The target is the S1 motif domain of polyribonucleotide nucleotidyltransferase from Thermus thermophilus.

Target sequence: GEIYEGTVTRITPFGAFISLFPGTEGLLHISQIAPGRVERVEDHLKVGDVIKVKVHRIDERGKIDLIRP

Starting nanobody, numbered sequentially along the chain: EVQLVESGGGLVQPGGSLRLSCAASGRISDLNRMGWYRQAPGKGRELVAGIITASGRTGYADSVKGRFTISRDNAKNTLYLQMNSLRPEDTAVYYCAFEQVGWEGGGYIYSKYWGQGTLVTVSS

Here is the predicted structure of the unmutated complex.
């Protein structure tokens, strides 16, 4: 549940991967980027952007799901 | 798979109010985004209001700000749109939308679902 400043490392059609620490990254789903229309992730984020994110959960596969505070 | 059931549309005079509802059922992630879109005759479908369920963040089209309020009952997976001070230009078919990212077949899949629509007519 803590807020981190993470760096966007990869853009995909379903979201953006965000590095929290070396060796640790999470996924910000496209559904969590904005409450309005998001046609493409790259219209809102680009590789290298530093954004604030919050850990929502760690799923069964050990993957970190992120949200925007 | 997600199913959406809309209700609450109808005929109302200018200045009136309506409340739309959209019940979502099926395989629902708490990391979803729901919204209301509308389509007037001869026009494209446009966003009216949206809500990100996990954070509670909302957004509105400029044309409805201050008049419409989006809300959600998380326990019931039901989305609402309170429409006040209705105008003839609000006349449209209103669609509920539901979006989520799932893991299937070894990959992430972005899914978007639509309701069948509910007609709102604002006329004297």
């Amino acid at each position: 549940g803590e807020i981190y400043e993470g760096t966007v490392t990869r853009i995909t059609p379903f979201g953006a991967f965000i590095s929290l620490f070396p060796g640790t990254e999470g996924l910000l789903h496209i559904s969590q980027i904005a409450p309005g229309r998001v046609e493409r992730v790259e219209d809102h984020l680009k590789v290298g952007d530093v954004i604030k994110v919050k850990v929502h959960r760690i799923d069964e596969r050990g993957k970190i799901d992120l949200i925007r505070p | 798979e997600v199913q959406l059931v809309e209700s609450g549309g109808g005929l109302v005079q200018p200045g009136g109010s309506l409340r739309l509802s959209c019940a979502a059922s099926g395989r629902i992630s708490d990391l979803n985004r729901m919204g209301w879109y509308r389509q007037a005759p001869g026009k494209g479908r446009e966003l009216v209001a949206g809500i990100i369920t996990a954070s509670g963040r909302t957004g509105y089209a400029d044309s409805v700000k201050g008049r419409f309020t989006i809300s959600r009952d998380n326990a019931k997976n039901t989305l609402y749109l309170q429409m006040n001070s209705l105008r003839p230009e609000d006349t449209a078919v209103y669609y509920c939308a539901f979006e989520q990212v799932g893991w299937e077949g070894g990959g992430y899949i972005y899914s978007k679902y639509w309701g069948q629509g509910t007609l709102v007519t604002v006329s004297s």

All structures and binding outcomes here are computed predictions, so experiments could show something different.

## Mutant 1

The binder's Arg33, in CDR1, hydrogen-bonds to the backbone of target Ile30 and Ala34 and rests against Ser31 and Pro35. What does R33T do?

Prediction: The mutant ranks far worse than the starting design, with no reliable bound arrangement. Threonine is probably too short to reach the backbone groups that arginine engages.

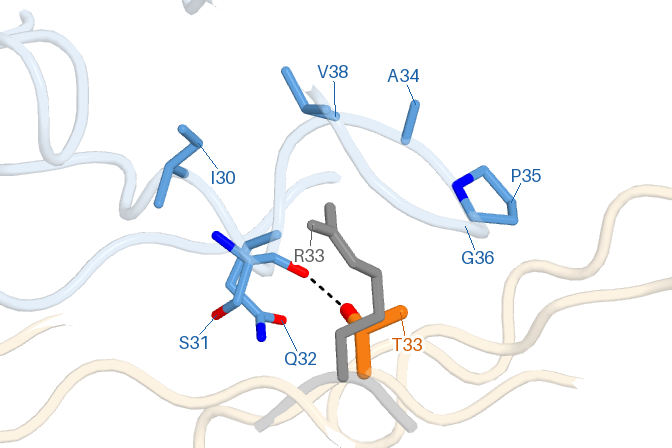
R33T, with the old side chain in gray, the new in orange, and target residues including Ile30, Ala34 and Pro35 in blue. These views use one predicted model apiece and draw its polar contacts as dashes; the text counts only contacts that most of the models share.

## Mutant 2

Leu31 in CDR1 nestles among target Gln32, His56, Arg57 and Asp65. In CDR3, Gly102 makes no steady contact and Trp103 leans on target Arg61. How does L31S+G102S+W103F fare?

Prediction: Binding is expected to be much weaker, and the binder's placement is uncertain. Losing leucine's bulk may matter, but the three effects cannot be separated.

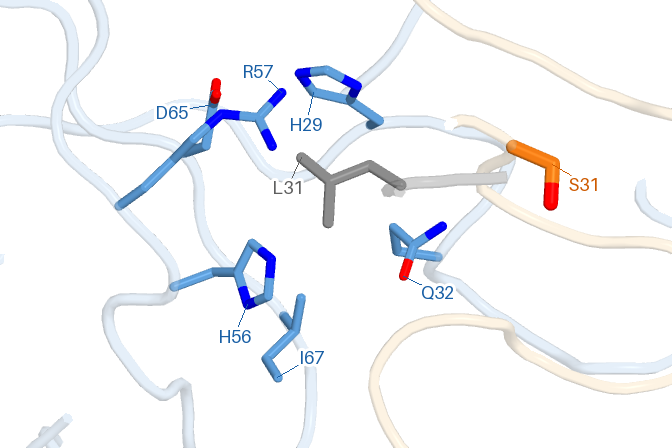
L31S, overlaid on the working design's pose, near target Gln32, His56 and Asp65.

## Mutant 3

Asp30 in CDR1 hydrogen-bonds to target His56 and forms a salt bridge with target Arg57. Binder Leu31 touches both, while Tyr110 in CDR3 meets target Ile30. What follows from D30E+L31V+Y110K?

Prediction: This combination ranks far worse and yields no dependable complex. Even conservative mutations alter reach and shape, and lysine may be a poor partner for a nonpolar isoleucine.

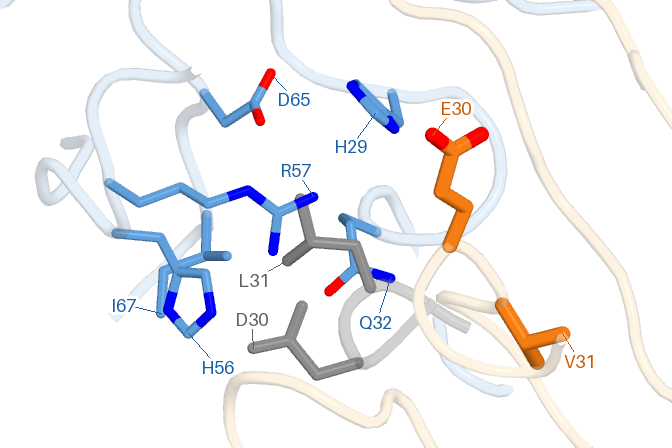
D30E+L31V, superimposed on the working design's pose, beside target His56 and Arg57.

## Mutant 4

What if binder Asp30, the partner of target His56 and Arg57, changes alone through D30Y?

Prediction: Modelled binding is much weaker, without a trustworthy pose. Tyrosine removes the negative charge and adds a large ring, which may be hard to accommodate here.

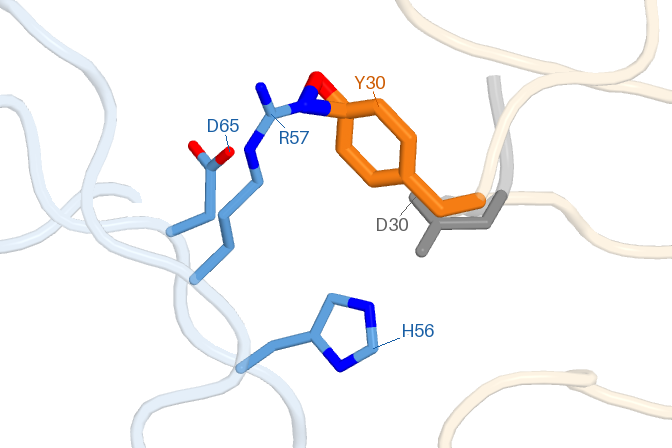
D30Y beside target His56, Arg57 and Asp65.

## Mutant 5

Ser55 in CDR2 only grazes target Arg68. Binder Leu31 sits against target Gln32 and His56, and binder Trp103 against target Arg61. Where does L31S+S55D+W103F rank?

Prediction: It ranks far worse, and no clear binding mode emerges. Sharing L31S+W103F with mutant 2 casts suspicion on that pair without isolating either mutation.

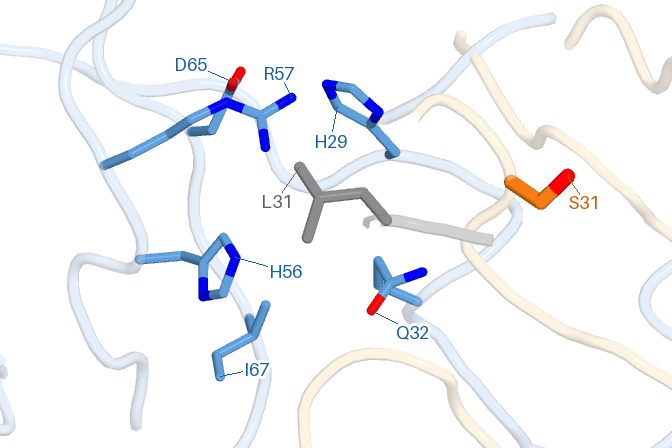
L31S, laid onto the working design's pose, among target Gln32, His56 and Arg57.

## Mutant 6

S55R replaces that same small serine, at the edge of target Arg68, with a long, positive side chain. How does binding respond?

Prediction: Computed binding is stronger, and this mutant becomes the working design. Arg55 lies against target Pro69, though close to the like charge of target Lys54. Binder Arg33 and Leu47 gain contact with target Val38 and Arg37, respectively, while binder Leu31 loses its backbone hydrogen bonds to target Ser31 and Gln32. The added packing may outweigh these costs.

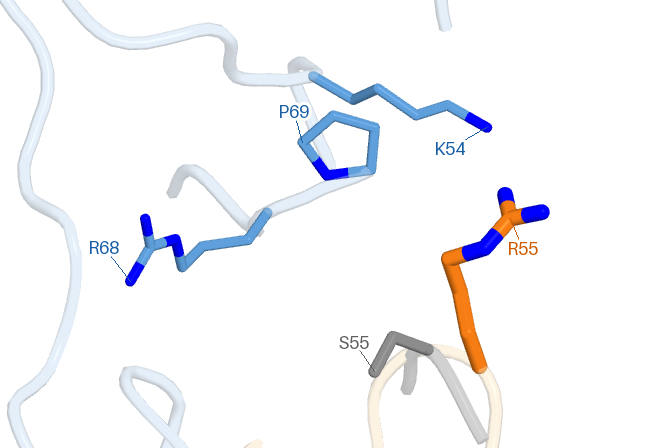
S55R with target Lys54, Arg68 and Pro69.

## Mutant 7

The binder's own Arg57, in CDR2, now hydrogen-bonds to the backbone of target Pro69. Gly59 in CDR2 brushes target Pro35, and Glu99 in CDR3 skims target Ser31. What comes of R57L+G59E+E99R?

Prediction: The mutant ranks far worse than the working design and cannot be placed reliably. Leucine's side chain cannot hydrogen-bond to Pro69, which is one possible cause.

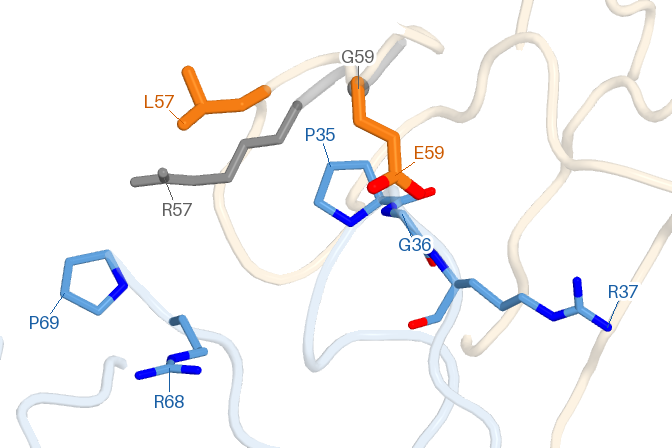
R57L+G59E, overlaid on the working design's pose, with target Pro35, Gly36, Arg68 and Pro69.

## Mutant 8

Binder Gly59 has no side chain and hardly meets target Pro35. What does G59E do by itself?

Prediction: Much weaker binding is predicted. The binder adopts a different pose, in which Glu59 has no lasting target contact. Glutamate may not fit the way this Arg55 design sits on the target.

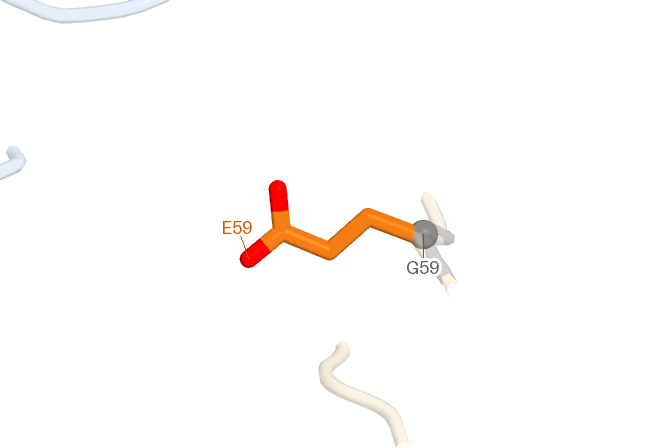
G59E, with the old binder laid onto the new pose and no target residue near enough to draw.

## Mutant 9

Binder Arg55 rests on target Pro69, while binder Gly59 and Glu99 lightly touch target Pro35 and Ser31. How does R55S+G59E+E99R compare?

Prediction: It ranks better and becomes the working design. The restored Ser55 grazes target Arg68, Glu59 settles against target Pro35 and Gly36, and Arg99 only skims target Ser31. Binder Leu31 recovers its backbone hydrogen bonds, binder Arg33 trades its bond to target Ala34 for one to the Ser31 backbone, and binder Leu47 leaves target Arg37.

G59E+E99R also appears in mutant 7, so its effect seems to depend on the residues at binder positions 55 and 57. No single mutation can take the credit.

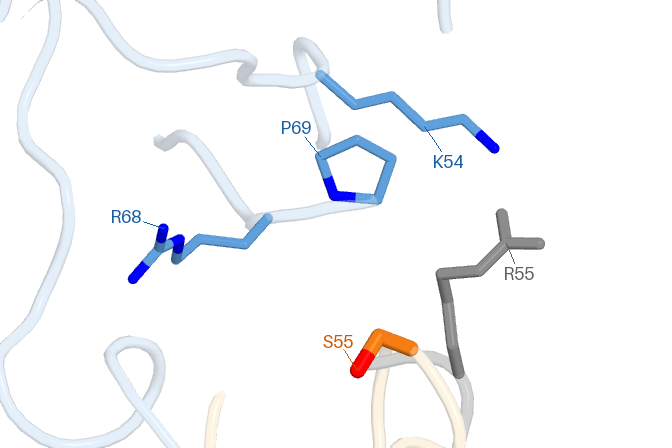
R55S near target Lys54, Arg68 and Pro69.

## Mutant 10

Asn32 in CDR1 bonds through its backbone to target Gln32, and Gly50 in CDR2 brushes target Pro35. Tyr108 in CDR3 lies on target Phe14 and Leu27 and hydrogen-bonds to Arg61. What is the effect of N32Y+G50S+Y108R?

Prediction: Expected binding is far weaker, with no settled pose. Putting a charge on a hydrophobic patch near another arginine is a plausible cause, though the other mutations may contribute.

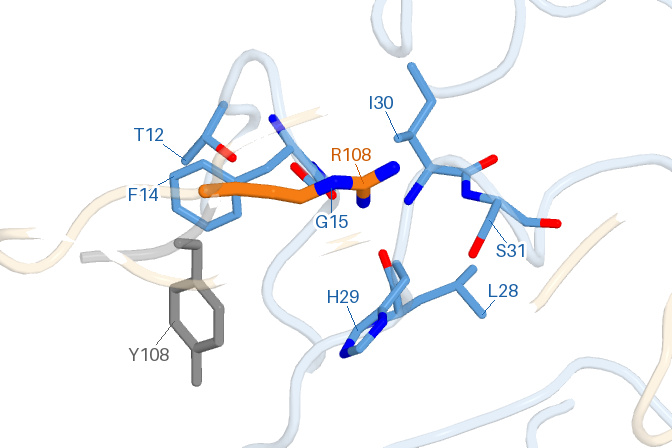
Y108R, superimposed on the working design's pose, near target Phe14, His29 and Ile30.

## Mutant 11

Binder Arg33 now bonds to the backbone of target Ile30 and Ser31 and also contacts Pro35 and Val38. What happens with R33W?

Prediction: The ranking is about the same, and the working design keeps arginine. Trp33 lies against target Ser31 and Pro35 and hydrogen-bonds to the Pro35 backbone. Target Arg37 gains contact with binder Leu47 but loses its bond to the backbone of binder Arg45. Tryptophan may substitute because it too is large and donates a hydrogen bond.

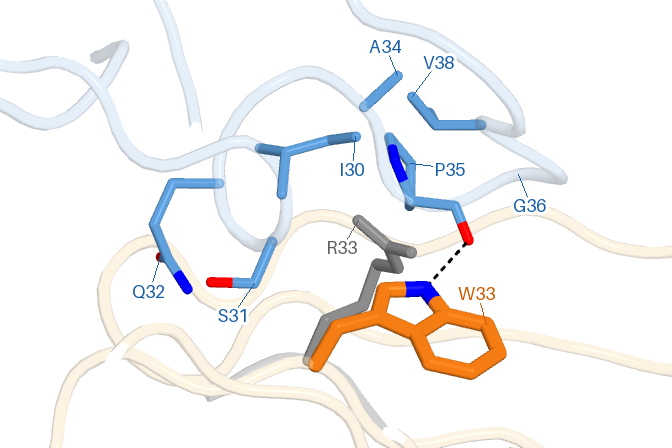
R33W beside target Ile30, Ser31, Pro35 and Val38.

## Mutant 12

Binder Arg99 makes only glancing contact with target Ser31. What does R99L change?

Prediction: The mutant ranks far worse. Leu99 touches Ser31 just as lightly, binder Tyr108 loses its hydrogen bond to target Arg61, and binder Arg33 gains one to the backbone of target Ala34. These contacts do not readily explain so large a drop, though Arg99 might help shape CDR3.

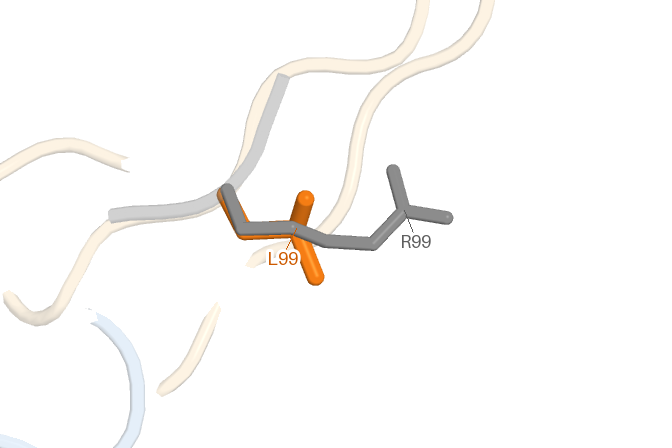
R99L, with no target residue close enough to be shown.

## Mutant 13

R33I puts a branched, nonpolar side chain where arginine bonds to the backbone of target Ile30 and Ser31. How does it fare?

Prediction: Modelled binding is weaker, so Arg33 stays. Ile33 still contacts target Ser31 and Pro35 but makes no hydrogen bond. Together with the threonine and tryptophan mutants, this suggests that the position needs both reach and a hydrogen-bond donor.

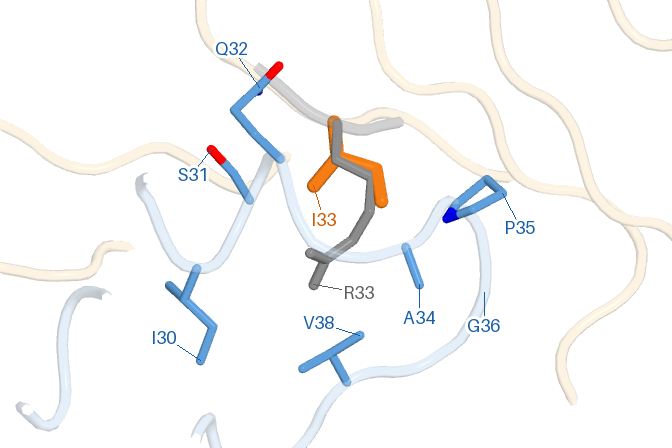
R33I near target Ile30, Ser31 and Pro35.

## Mutant 14

Binder Asp30 pairs with the charge of target Arg57 and hydrogen-bonds to target His56. Where does D30S land?

Prediction: Binding is predicted to be essentially unchanged, and the mutation is not carried forward. Ser30 keeps the His56 hydrogen bond without the salt bridge, suggesting that a small polar group matters more here than charge.

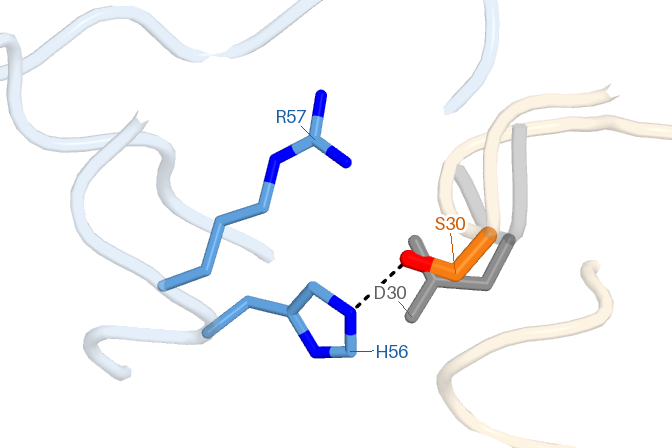
D30S with target His56 and Arg57.

## Mutant 15

Binder Leu31 and Asn32 both bond through their backbones to target Gln32, and the leucine also contacts target His29, His56, Arg57 and Asp65. Binder Tyr110 rests on target Ile30. What does L31T+N32D+Y110K do?

Prediction: It ranks far worse, leaving the bound arrangement unresolved. As in mutant 3, a smaller residue 31 accompanies Y110K, so lost packing at either site could be responsible.

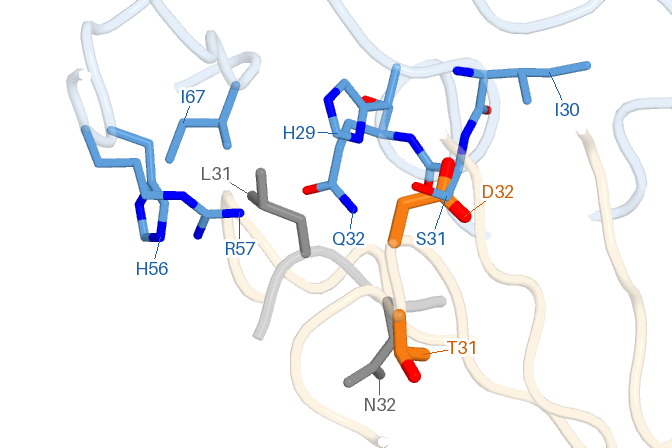
L31T+N32D, laid onto the working design's pose, near target Ser31, Gln32 and His56.

## Mutant 16

In CDR1, Ser29 grazes target Arg57, and Asp30 engages both that arginine and target His56. Binder Tyr110 contacts target Ile30. How does S29Y+D30Q+Y110W compare?

Prediction: Computed binding is much weaker, with no convincing placement. All three side chains grow, so crowding is possible, but it cannot be assigned to any one.

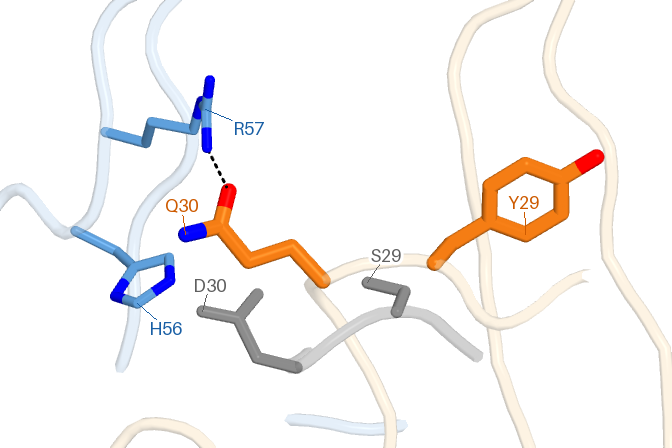
S29Y+D30Q beside target His56 and Arg57.

## Mutant 17

Binder Leu31 sits among target His29, Gln32 and His56. In CDR2, Arg57 lies near the like charge of target Arg68, and Glu59 rests on target Pro35 and Gly36. What results from L31F+R57Y+E59T?

Prediction: The mutant ranks far worse and lacks a reliable pose. Any relief of charge repulsion may be outweighed by a poorly fitting phenylalanine or the loss of glutamate's contacts.

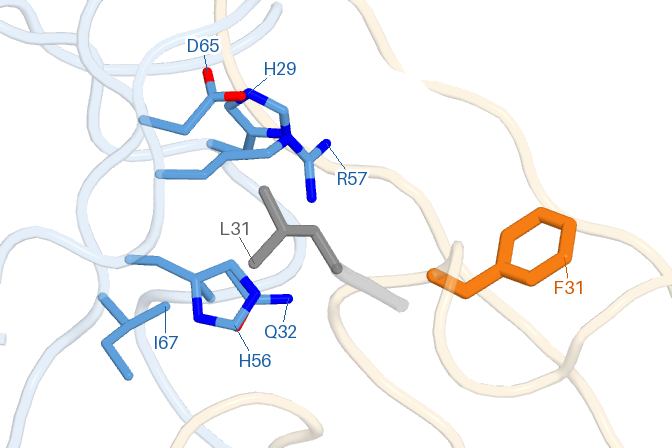
L31F, overlaid on the working design's pose, among target His29, Gln32 and His56.

## What the predictions favor

The best design is mutant 9, which differs from the start by G59E+E99R. It ranks far better than the starting nanobody, and its interface is predicted with confidence.

Final sequence: EVQLVESGGGLVQPGGSLRLSCAASGRISDLNRMGWYRQAPGKGRELVAGIITASGRTEYADSVKGRFTISRDNAKNTLYLQMNSLRPEDTAVYYCAFRQVGWEGGGYIYSKYWGQGTLVTVSS

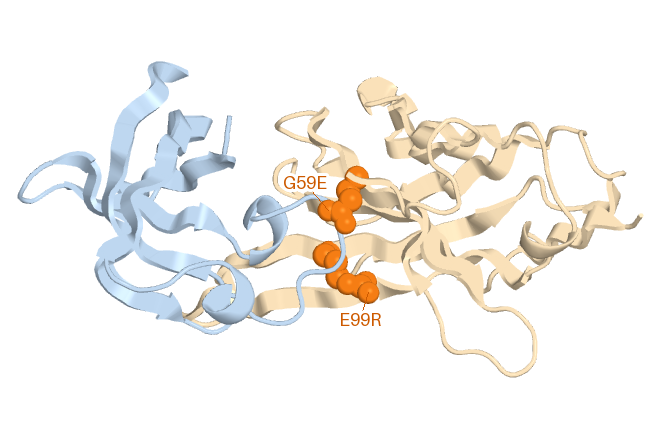
The whole final complex, with the target in pale blue, the binder in pale orange and the G59E+E99R side chains as orange spheres.

In CDR1, the predictions favor a small hydrogen-bonding residue at position 30, aspartate or serine, facing target His56. At position 33 they favor a large donor, arginine or tryptophan, that reaches the target backbone between Ile30 and Pro35.

They also support keeping binder Leu31 against target Gln32 and His56, binder Tyr108 on target Phe14 and Leu27, and binder Tyr110 on target Ile30. This evidence is less direct, because these positions change only in combinations. Binder Glu59 and Arg99 are favored together, alongside Ser55 and Arg57, even though Arg99 scarcely meets the target.

The predictions argue against a bulky ring at binder position 30, short branched residues at 33 and leucine at 99, and more tentatively against positive charges at 108 and 110. They also caution against judging a mutation apart from its background: G59E ranks far worse alone in the Arg55 design, yet belongs to the best one.